# Mutations at the interface of a minibinder with an Actinomadura DUF397 protein

The target was a DUF397 domain-containing protein from Actinomadura. Its binding site comprised the strand residues L58, V59 and W71 and the surrounding loops, including G54 to G56, N60 to Y63, H66, L69, A73 to P78 and N80. All structures and binding outcomes described here were predictions, with no experimental affinity measurements behind them.

Target sequence: MGRLRIRSLKVGEDAYRWSAGHVHGPDGADCREVVRIARTGHRGRGLQVTFRPGRGLLVNDGYPMHDGLVWRAADDAPLNLHLPSVVRAVLDAAVERGWDTRSDLDLDGWELLDAVVARLPSAP

Starting sequence of the 87-residue binder: SPVEEFEKLLKYLQTGKVPDEEHIEIAKRMFDLVMEGIEKDVLTKKILLKNMKGLVPLYDEAKNPEVKKATKNVIDLNMSYYAKLQQ

This is the structural model for those sequences.
């Protein structure tokens, strides 16, 4: 289990806590990147967005290279889940899909990815 | 140059006619070439992306776990350095 660094994110008057981390199953299998976002003070899990590896769907799983990168190989660039702007885009995309910001919800990150990318600035 | 040699090795792997043991040796060489490119500061984000895009089909199609692992190590190295260049 990589180290979890809990960060803050403010959206207007609303405050959220978030983290992004690499998670393994019991035998080192089932590696995935997980973004968690919840209102500050929320007692439950909040929103959990999971990116699992698959064909053309890459997560960096090398130790000690837990750098928060997920990459759909058809895309032009990897997405860095450690960046606050990316996490904000994840939050906004989840809300657009109906997350009420106060409940627990699990989403597939790859299914959310197009909406996330659409909310990010184009290359400089 | 390490970039040019990497590209030549990638094209060779992409022929689909490389035995598993040779693929593993080549992937290890490719890993070293990326490390050399990092040291010499000749790897751009564009080059790293091209390297990764070329390797993904080889990784996806490989049946041998050792081939898959050796290939993935090269992908992960390129991806991690790409992240460092984004900052």
């Amino acid at each position: 289990m990589g180290r979890l660094r809990i960060r803050s994110l403010k959206v207007g008057e609303d405050a959220y806590r978030w983290s992004a981390g690499h998670v393994h199953g019991p035998d080192g299998a089932d590696c995935r990147e997980v973004v968690r976002i919840a209102r500050t003070g929320h007692r439950g899990r909040g929103l959990q967005v999971t990116f699992r590896p698959g064909r053309g769907l890459l997560v960096n799983d090398g130790y000690p290279m837990h750098d928060g990168l997920v990459w759909r190989a058809a895309d032009d660039a990897p997405l860095n889940l450690h960046l606050p702007s990316v996490v904000r885009a994840v939050l906004d995309a989840a809300v657009e899909r109906g997350w009420d910001t106060r409940s627990d919800l699990d989403l597939d990150g790859w299914e959310l990815l197009d909406a996330v990318v659409a909310r990010l600035p184009s290359a400089p | 140059s390490p970039v040019e040699e990497f590209e030549k090795l990638l094209k060779y792997l992409q022929t689909g006619k490389v035995p598993d043991e040779e693929h593993i040796e080549i992937a290890k060489r490719m890993f070293d070439l990326v490390m050399e490119g990092i040291e010499k500061d000749v790897l751009t984000k564009k080059i790293l992306l091209k390297n990764m895009k070329g390797l993904v089909p080889l990784y996806d199609e490989a049946k041998n776990p050792e081939v898959k692992k050796a290939t993935k190590n090269v992908i992960d190295l390129n991806m991690s350095y790409y992240a460092k260049l984004q900052q």

The starting binder met the site with two helices. On helix 3, L49, M52, K53 and V56 gathered around target W71, while D60 and E61 faced target R55. On helix 4, K72, D76, M79, S80, Y82 and A83 lay against target residues between L58 and P78. Each variant was made from the parent sequence, meaning the best design up to that point, and compared with it. Mutated positions always refer to the binder.

## Helix 3 and the surface around target R55 and W71

Relative to the starting sequence, K to R at position 53 together with K to A at position 72 gave a poorer predicted binder. Binder R53 still rested on target W71 and hydrogen bonded to the backbone of target A73, D75 and D76, where lysine had reached only D75. Binder A72, however, lost all that its lysine had provided: packing on target L58, a hydrogen bond to the V59 backbone and a salt bridge with D61. These losses were a plausible cause, although neither mutation was tested alone. The parent sequence was retained.

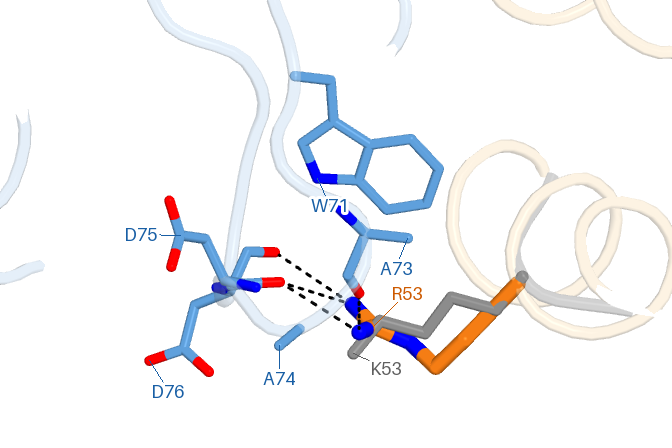
K to R at binder position 53 beside target W71 and A73 to D76, with the old side chain in gray, the new one in orange and target residues in blue. Here and below, any dashes link polar atoms that lie close in one sampled model; some don't hold up in repeat predictions, and the text doesn't count them.

D to E at position 60 was expected to strengthen the complex. Like the aspartate, the glutamate lay against target R55 and hydrogen bonded to the backbone of target G56, although a hydrogen bond from the binder backbone to R55 disappeared. Elsewhere, binder I75 came into contact with target L58. The extra methylene may have let the acid sit more comfortably beside the arginine while helix 4 settled on the strand. This variant became the parent sequence.

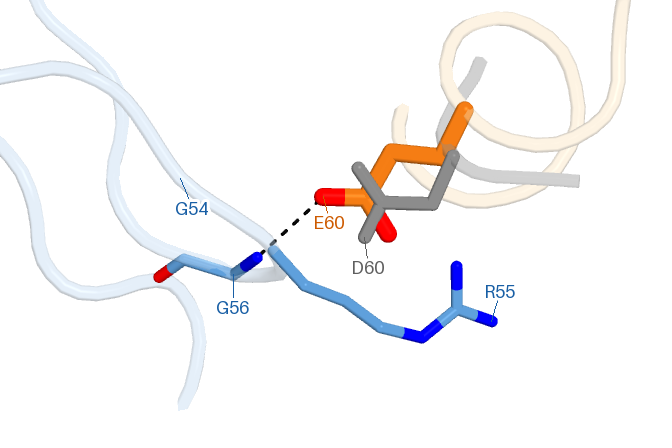
D to E at binder position 60, with target G54, R55 and G56.

With E to K at position 21 and V to A at position 56, predicted binding was likely weaker than that of the parent. Position 21, on helix 2, had no stable contact with the target in either form. Binder V56 had filled the space between target L58, W71 and A73, whereas alanine reached only W71, and binder L49 also lost contact with that tryptophan. An underfilled hydrophobic patch was the simplest inference, but an effect of the charge reversal could not be excluded. Neither mutation was kept.

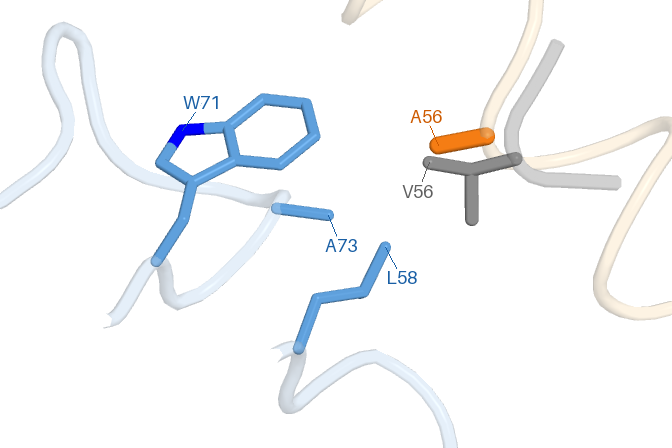
V to A at binder position 56, with target L58, W71 and A73.

Combining L to I at position 49 with E to Y at position 60 produced a far poorer predicted binder. The isoleucine touched target P78 in place of W71 and D76. The tyrosine spread over target G54, R55 and G56 and hydrogen bonded to both glycine backbones, but it removed the negative charge beside the arginine. Binder I75 also parted from target L58, and binder M79 from target P78. The loss could not be assigned to either mutation, and both were discarded.

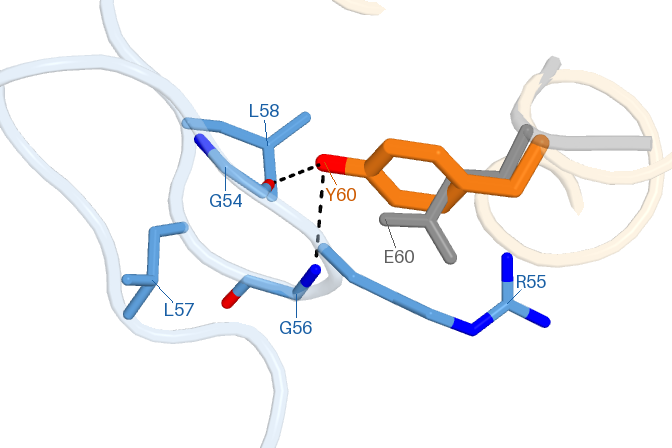
E to Y at binder position 60, with target residues G54 to L58.

L to V at position 49 was expected to leave the stability of the complex about unchanged. The shorter side chain kept its contact with target D76 but no longer reached W71, and binder Y82 lost contact with target A77. The packing of binder L49 on the tryptophan therefore seemed dispensable. Tolerance of a β-branched residue here also cast suspicion on the tyrosine in the preceding variant. The parent kept its leucine.

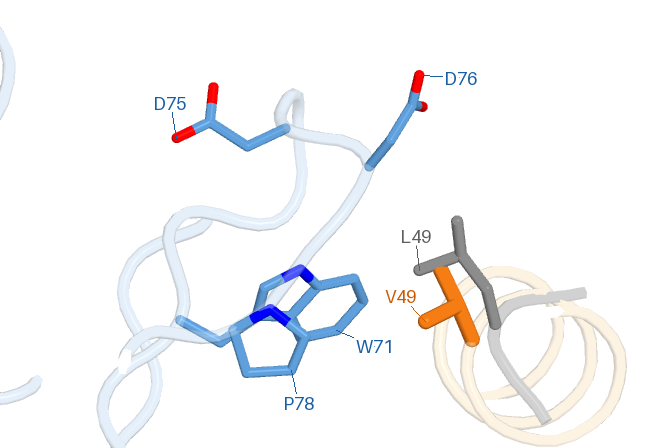
L to V at binder position 49, with target W71, D75, D76 and P78.

Predicted binding fell far below that of the parent with K to N at position 53 and E to Y at position 60. The asparagine touched target W71 and A74 and hydrogen bonded to the A74 backbone, replacing the lysine's bonds to A73 and D75. The tyrosine again covered target G54 to G56, and binder I75 again lost target L58. Two large declines sharing Y60 suggested that an aromatic ring was a poor substitute for the acid, though it was never tested alone. The parent was unchanged.

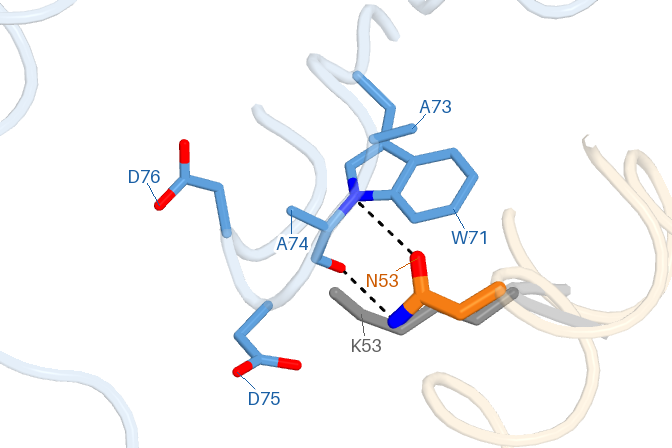
K to N at binder position 53, with target W71 and A73 to D76.

## Helix 4 and the margins of the site

Compared with the parent, A to L at position 83 made the design a poorer predicted binder. The leucine preserved the alanine's contact with target L69 and added one with target N80, while binder N73 lost contact with target Y63. A larger side chain here may have held helix 4 slightly off its preferred position, or pressed a nonpolar group against the polar asparagine. Alanine was retained.

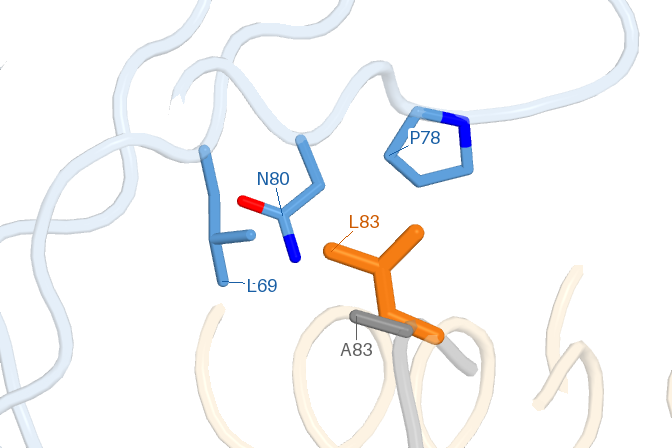
A to L at binder position 83, with target L69, P78 and N80.

K to P at position 17 together with Q to M at position 86 was expected to strengthen the complex. Position 17 lay in a binder loop with no persistent target contact, and position 86 only grazed target P78 before and after. The one gain was a hydrogen bond from binder D76 to the backbone of target G62. Proline can stiffen a loop and methionine suits a helix, but the contacts did not establish the cause or separate the two mutations. Both were carried into the new parent sequence.

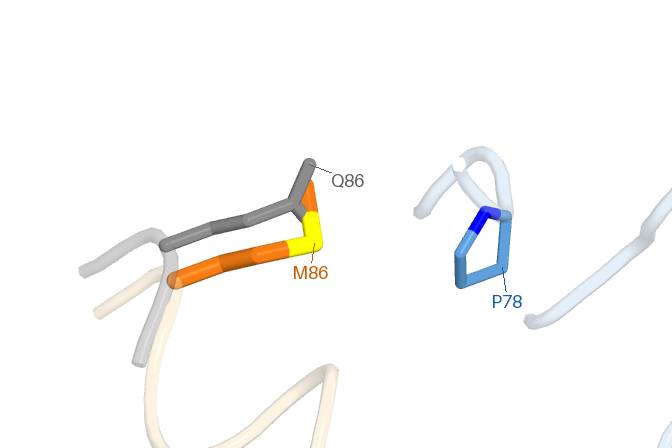
Q to M at binder position 86, with target P78.

L to M at position 77 likely lowered predicted affinity relative to the new parent. The leucine had only brushed target Y63, whereas the methionine lay against target P64. At the same time, binder K72 lost its packing on target L58, and binder D76 lost its hydrogen bond to target G62. The new peripheral contact apparently came at the expense of more central ones, and the mutation was dropped.

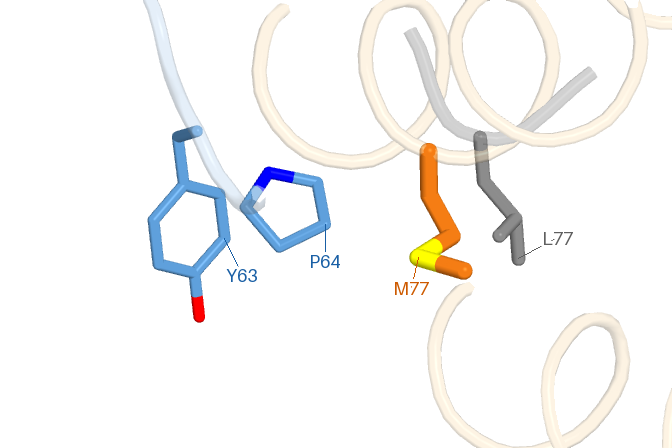
L to M at binder position 77, with target Y63 and P64.

K to Y at position 84 yielded a far poorer predicted binder than the parent. The lysine had made no lasting contact with the target. The tyrosine packed against target M65, as binder S80 now did, and no contact was lost, so the contacts did not explain the decline. Lysine was retained.

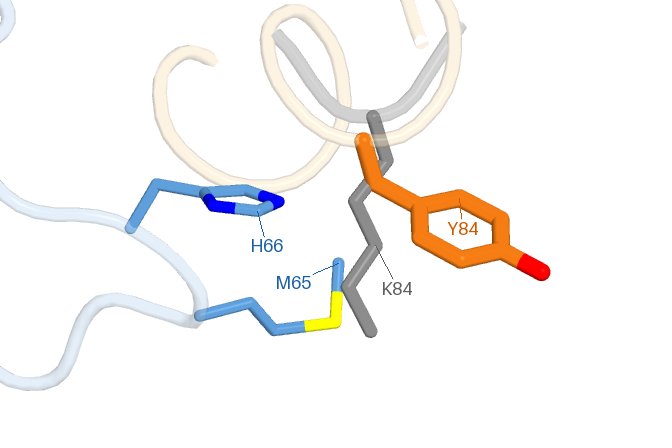
K to Y at binder position 84, with target M65 and H66.

I to Y at position 75 was expected to weaken the complex greatly. The isoleucine had rested on target L58, while the tyrosine extended to W71 as well, and the binder shifted on the target. Binder V56 lost W71, binder K53 lost its salt bridge with target D76, and binder L49 moved from target D76 to A77 and P78. A new salt bridge between binder E61 and target R55 did not compensate. The ring was probably too bulky for a space already shared with helix 3, and it was not kept.

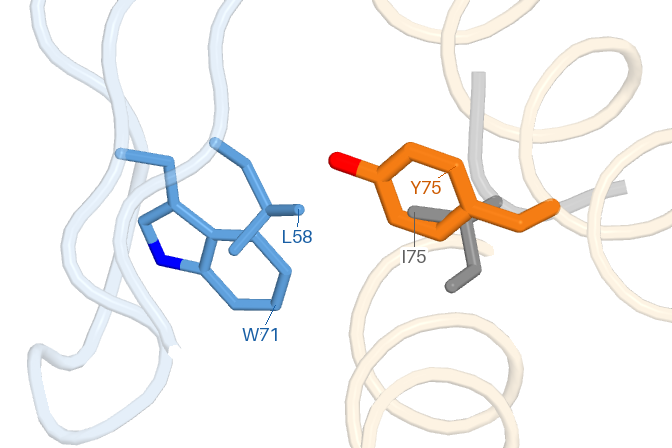
I to Y at binder position 75, with target L58 and W71.

## The loops around target N60 and target D76

L to Q at position 49 left predicted binding roughly equal to that of the parent. The glutamine gave up target W71 but stayed against target D76 and hydrogen bonded to its backbone. On helix 4, binder D76 lost its bond to target G62. Together with the valine variant, this suggested that position 49 was exposed enough to accept polar or nonpolar residues. The parent was retained.

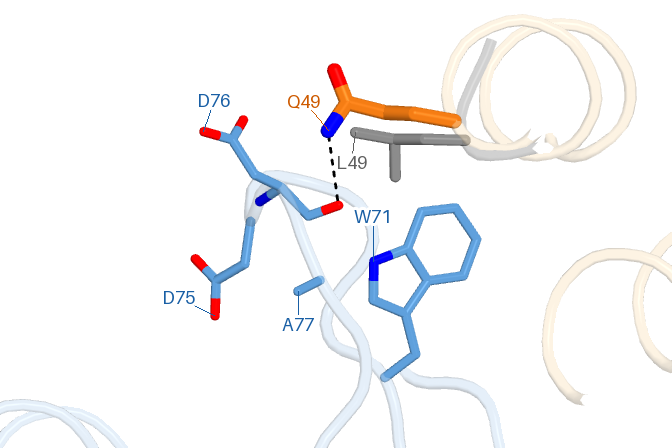
L to Q at binder position 49, with target W71, D75, D76 and A77.

Relative to the parent, K to E at position 53 gave a poorer predicted binder. Binder K53 had lain across target W71, hydrogen bonded to the backbone of target A73, A74 and D75, and formed a salt bridge with target D76. Glutamate kept only the tryptophan contact, which binder L49 lost. A carboxylate cannot donate hydrogen bonds to backbone carbonyls and was probably repelled by the two target aspartates. Lysine was retained.

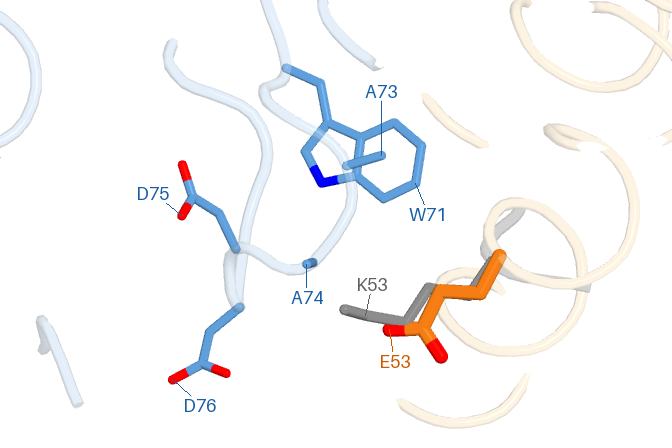
K to E at binder position 53, with target W71 and A73 to D76.

D to I at position 76 was expected to weaken the complex greatly. Binder D76 had fitted against target N60 and G62, hydrogen bonding to N60 through its own backbone and to the backbone of G62, despite the nearby like charge of target D61. Isoleucine touched N60 and P64 but formed neither bond, and binder V56 and K72 both lost target L58. The short polar side chain appeared to seat helix 4 on this loop, which seemingly outweighed any repulsion. The mutation was discarded.

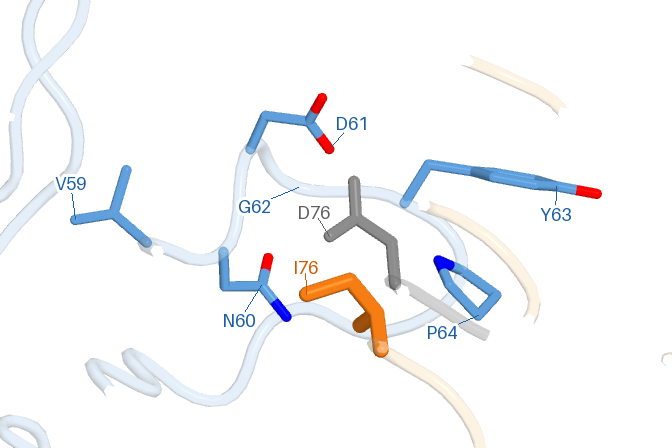
D to I at binder position 76, with target residues V59 to P64.

With V to S at position 56 and D to R at position 76, predicted binding was likely far weaker than that of the parent. The serine, like alanine earlier, touched only target W71. The arginine formed a salt bridge with target D61 and lay against Y63, but gave up N60 and G62, while binder K72 lost its contacts with target L58 and V59. Either mutation could have contributed, and the complementary charge did not rescue the pair. Neither was kept.

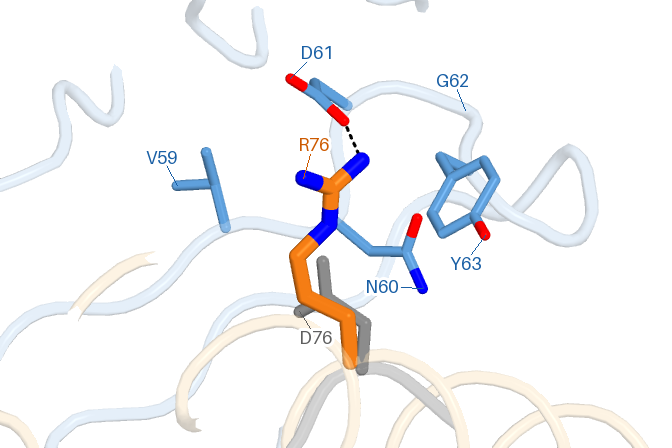
D to R at binder position 76, with target residues V59 to Y63.

K to V at position 53 combined with Y to W at position 82 gave a predicted binder about equivalent to the parent. The valine remained on target W71 but lost the lysine's hydrogen bonds and salt bridge. The tryptophan covered target A77 and P78, as tyrosine had. Either the larger ring offset a loss, or the lysine's polar contacts mattered little and glutamate had suffered mainly from its charge. The parent was retained.

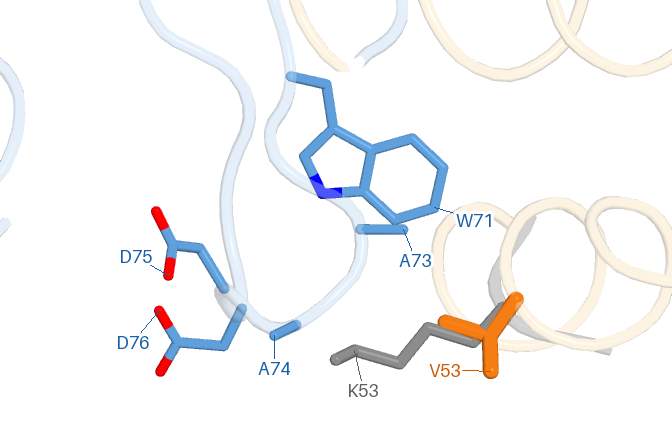
K to V at binder position 53, with target W71 and A73 to D76.

## The resulting complex

The best design carried K to P at position 17, D to E at position 60 and Q to M at position 86. It was predicted to bind far better than the starting sequence, with a confidently modelled interface. In this model, binder E60 formed a salt bridge with target R55, and binder F31 rested on target Y63.

Final sequence: SPVEEFEKLLKYLQTGPVPDEEHIEIAKRMFDLVMEGIEKDVLTKKILLKNMKGLVPLYEEAKNPEVKKATKNVIDLNMSYYAKLMQ

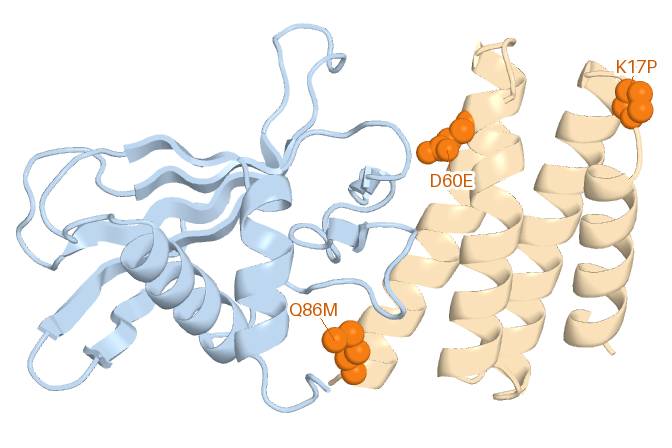
The final complex, with the target in pale blue, the binder in pale orange and side chains differing from the start as orange spheres.

## Side-chain preferences of the site

The predictions favored compact hydrophobic coverage of target L58, L69 and W71, supplied by binder M52, V56, I75, M79 and A83, with an aromatic residue at position 82 over target A77 and P78. Around this patch they favored glutamate at binder position 60 beside target R55, and aspartate at position 76 against target N60 and G62. Lysine at position 72, bridging to target D61, also appeared useful, although it was changed only as part of a pair. Position 53 suited lysine and tolerated valine alongside W82, position 49 was permissive, and P17 and M86 were favored together.

The predictions disfavored an acid at position 53, isoleucine at 76, methionine at 77 and bulkier residues at 75, 83 and 84. On evidence from paired mutations only, they also argued against smaller residues at 56, tyrosine at 60 and arginine at 76. Added contacts often accompanied weaker predicted binding, so the safer course was to preserve the fit of both helices over target L58 and W71.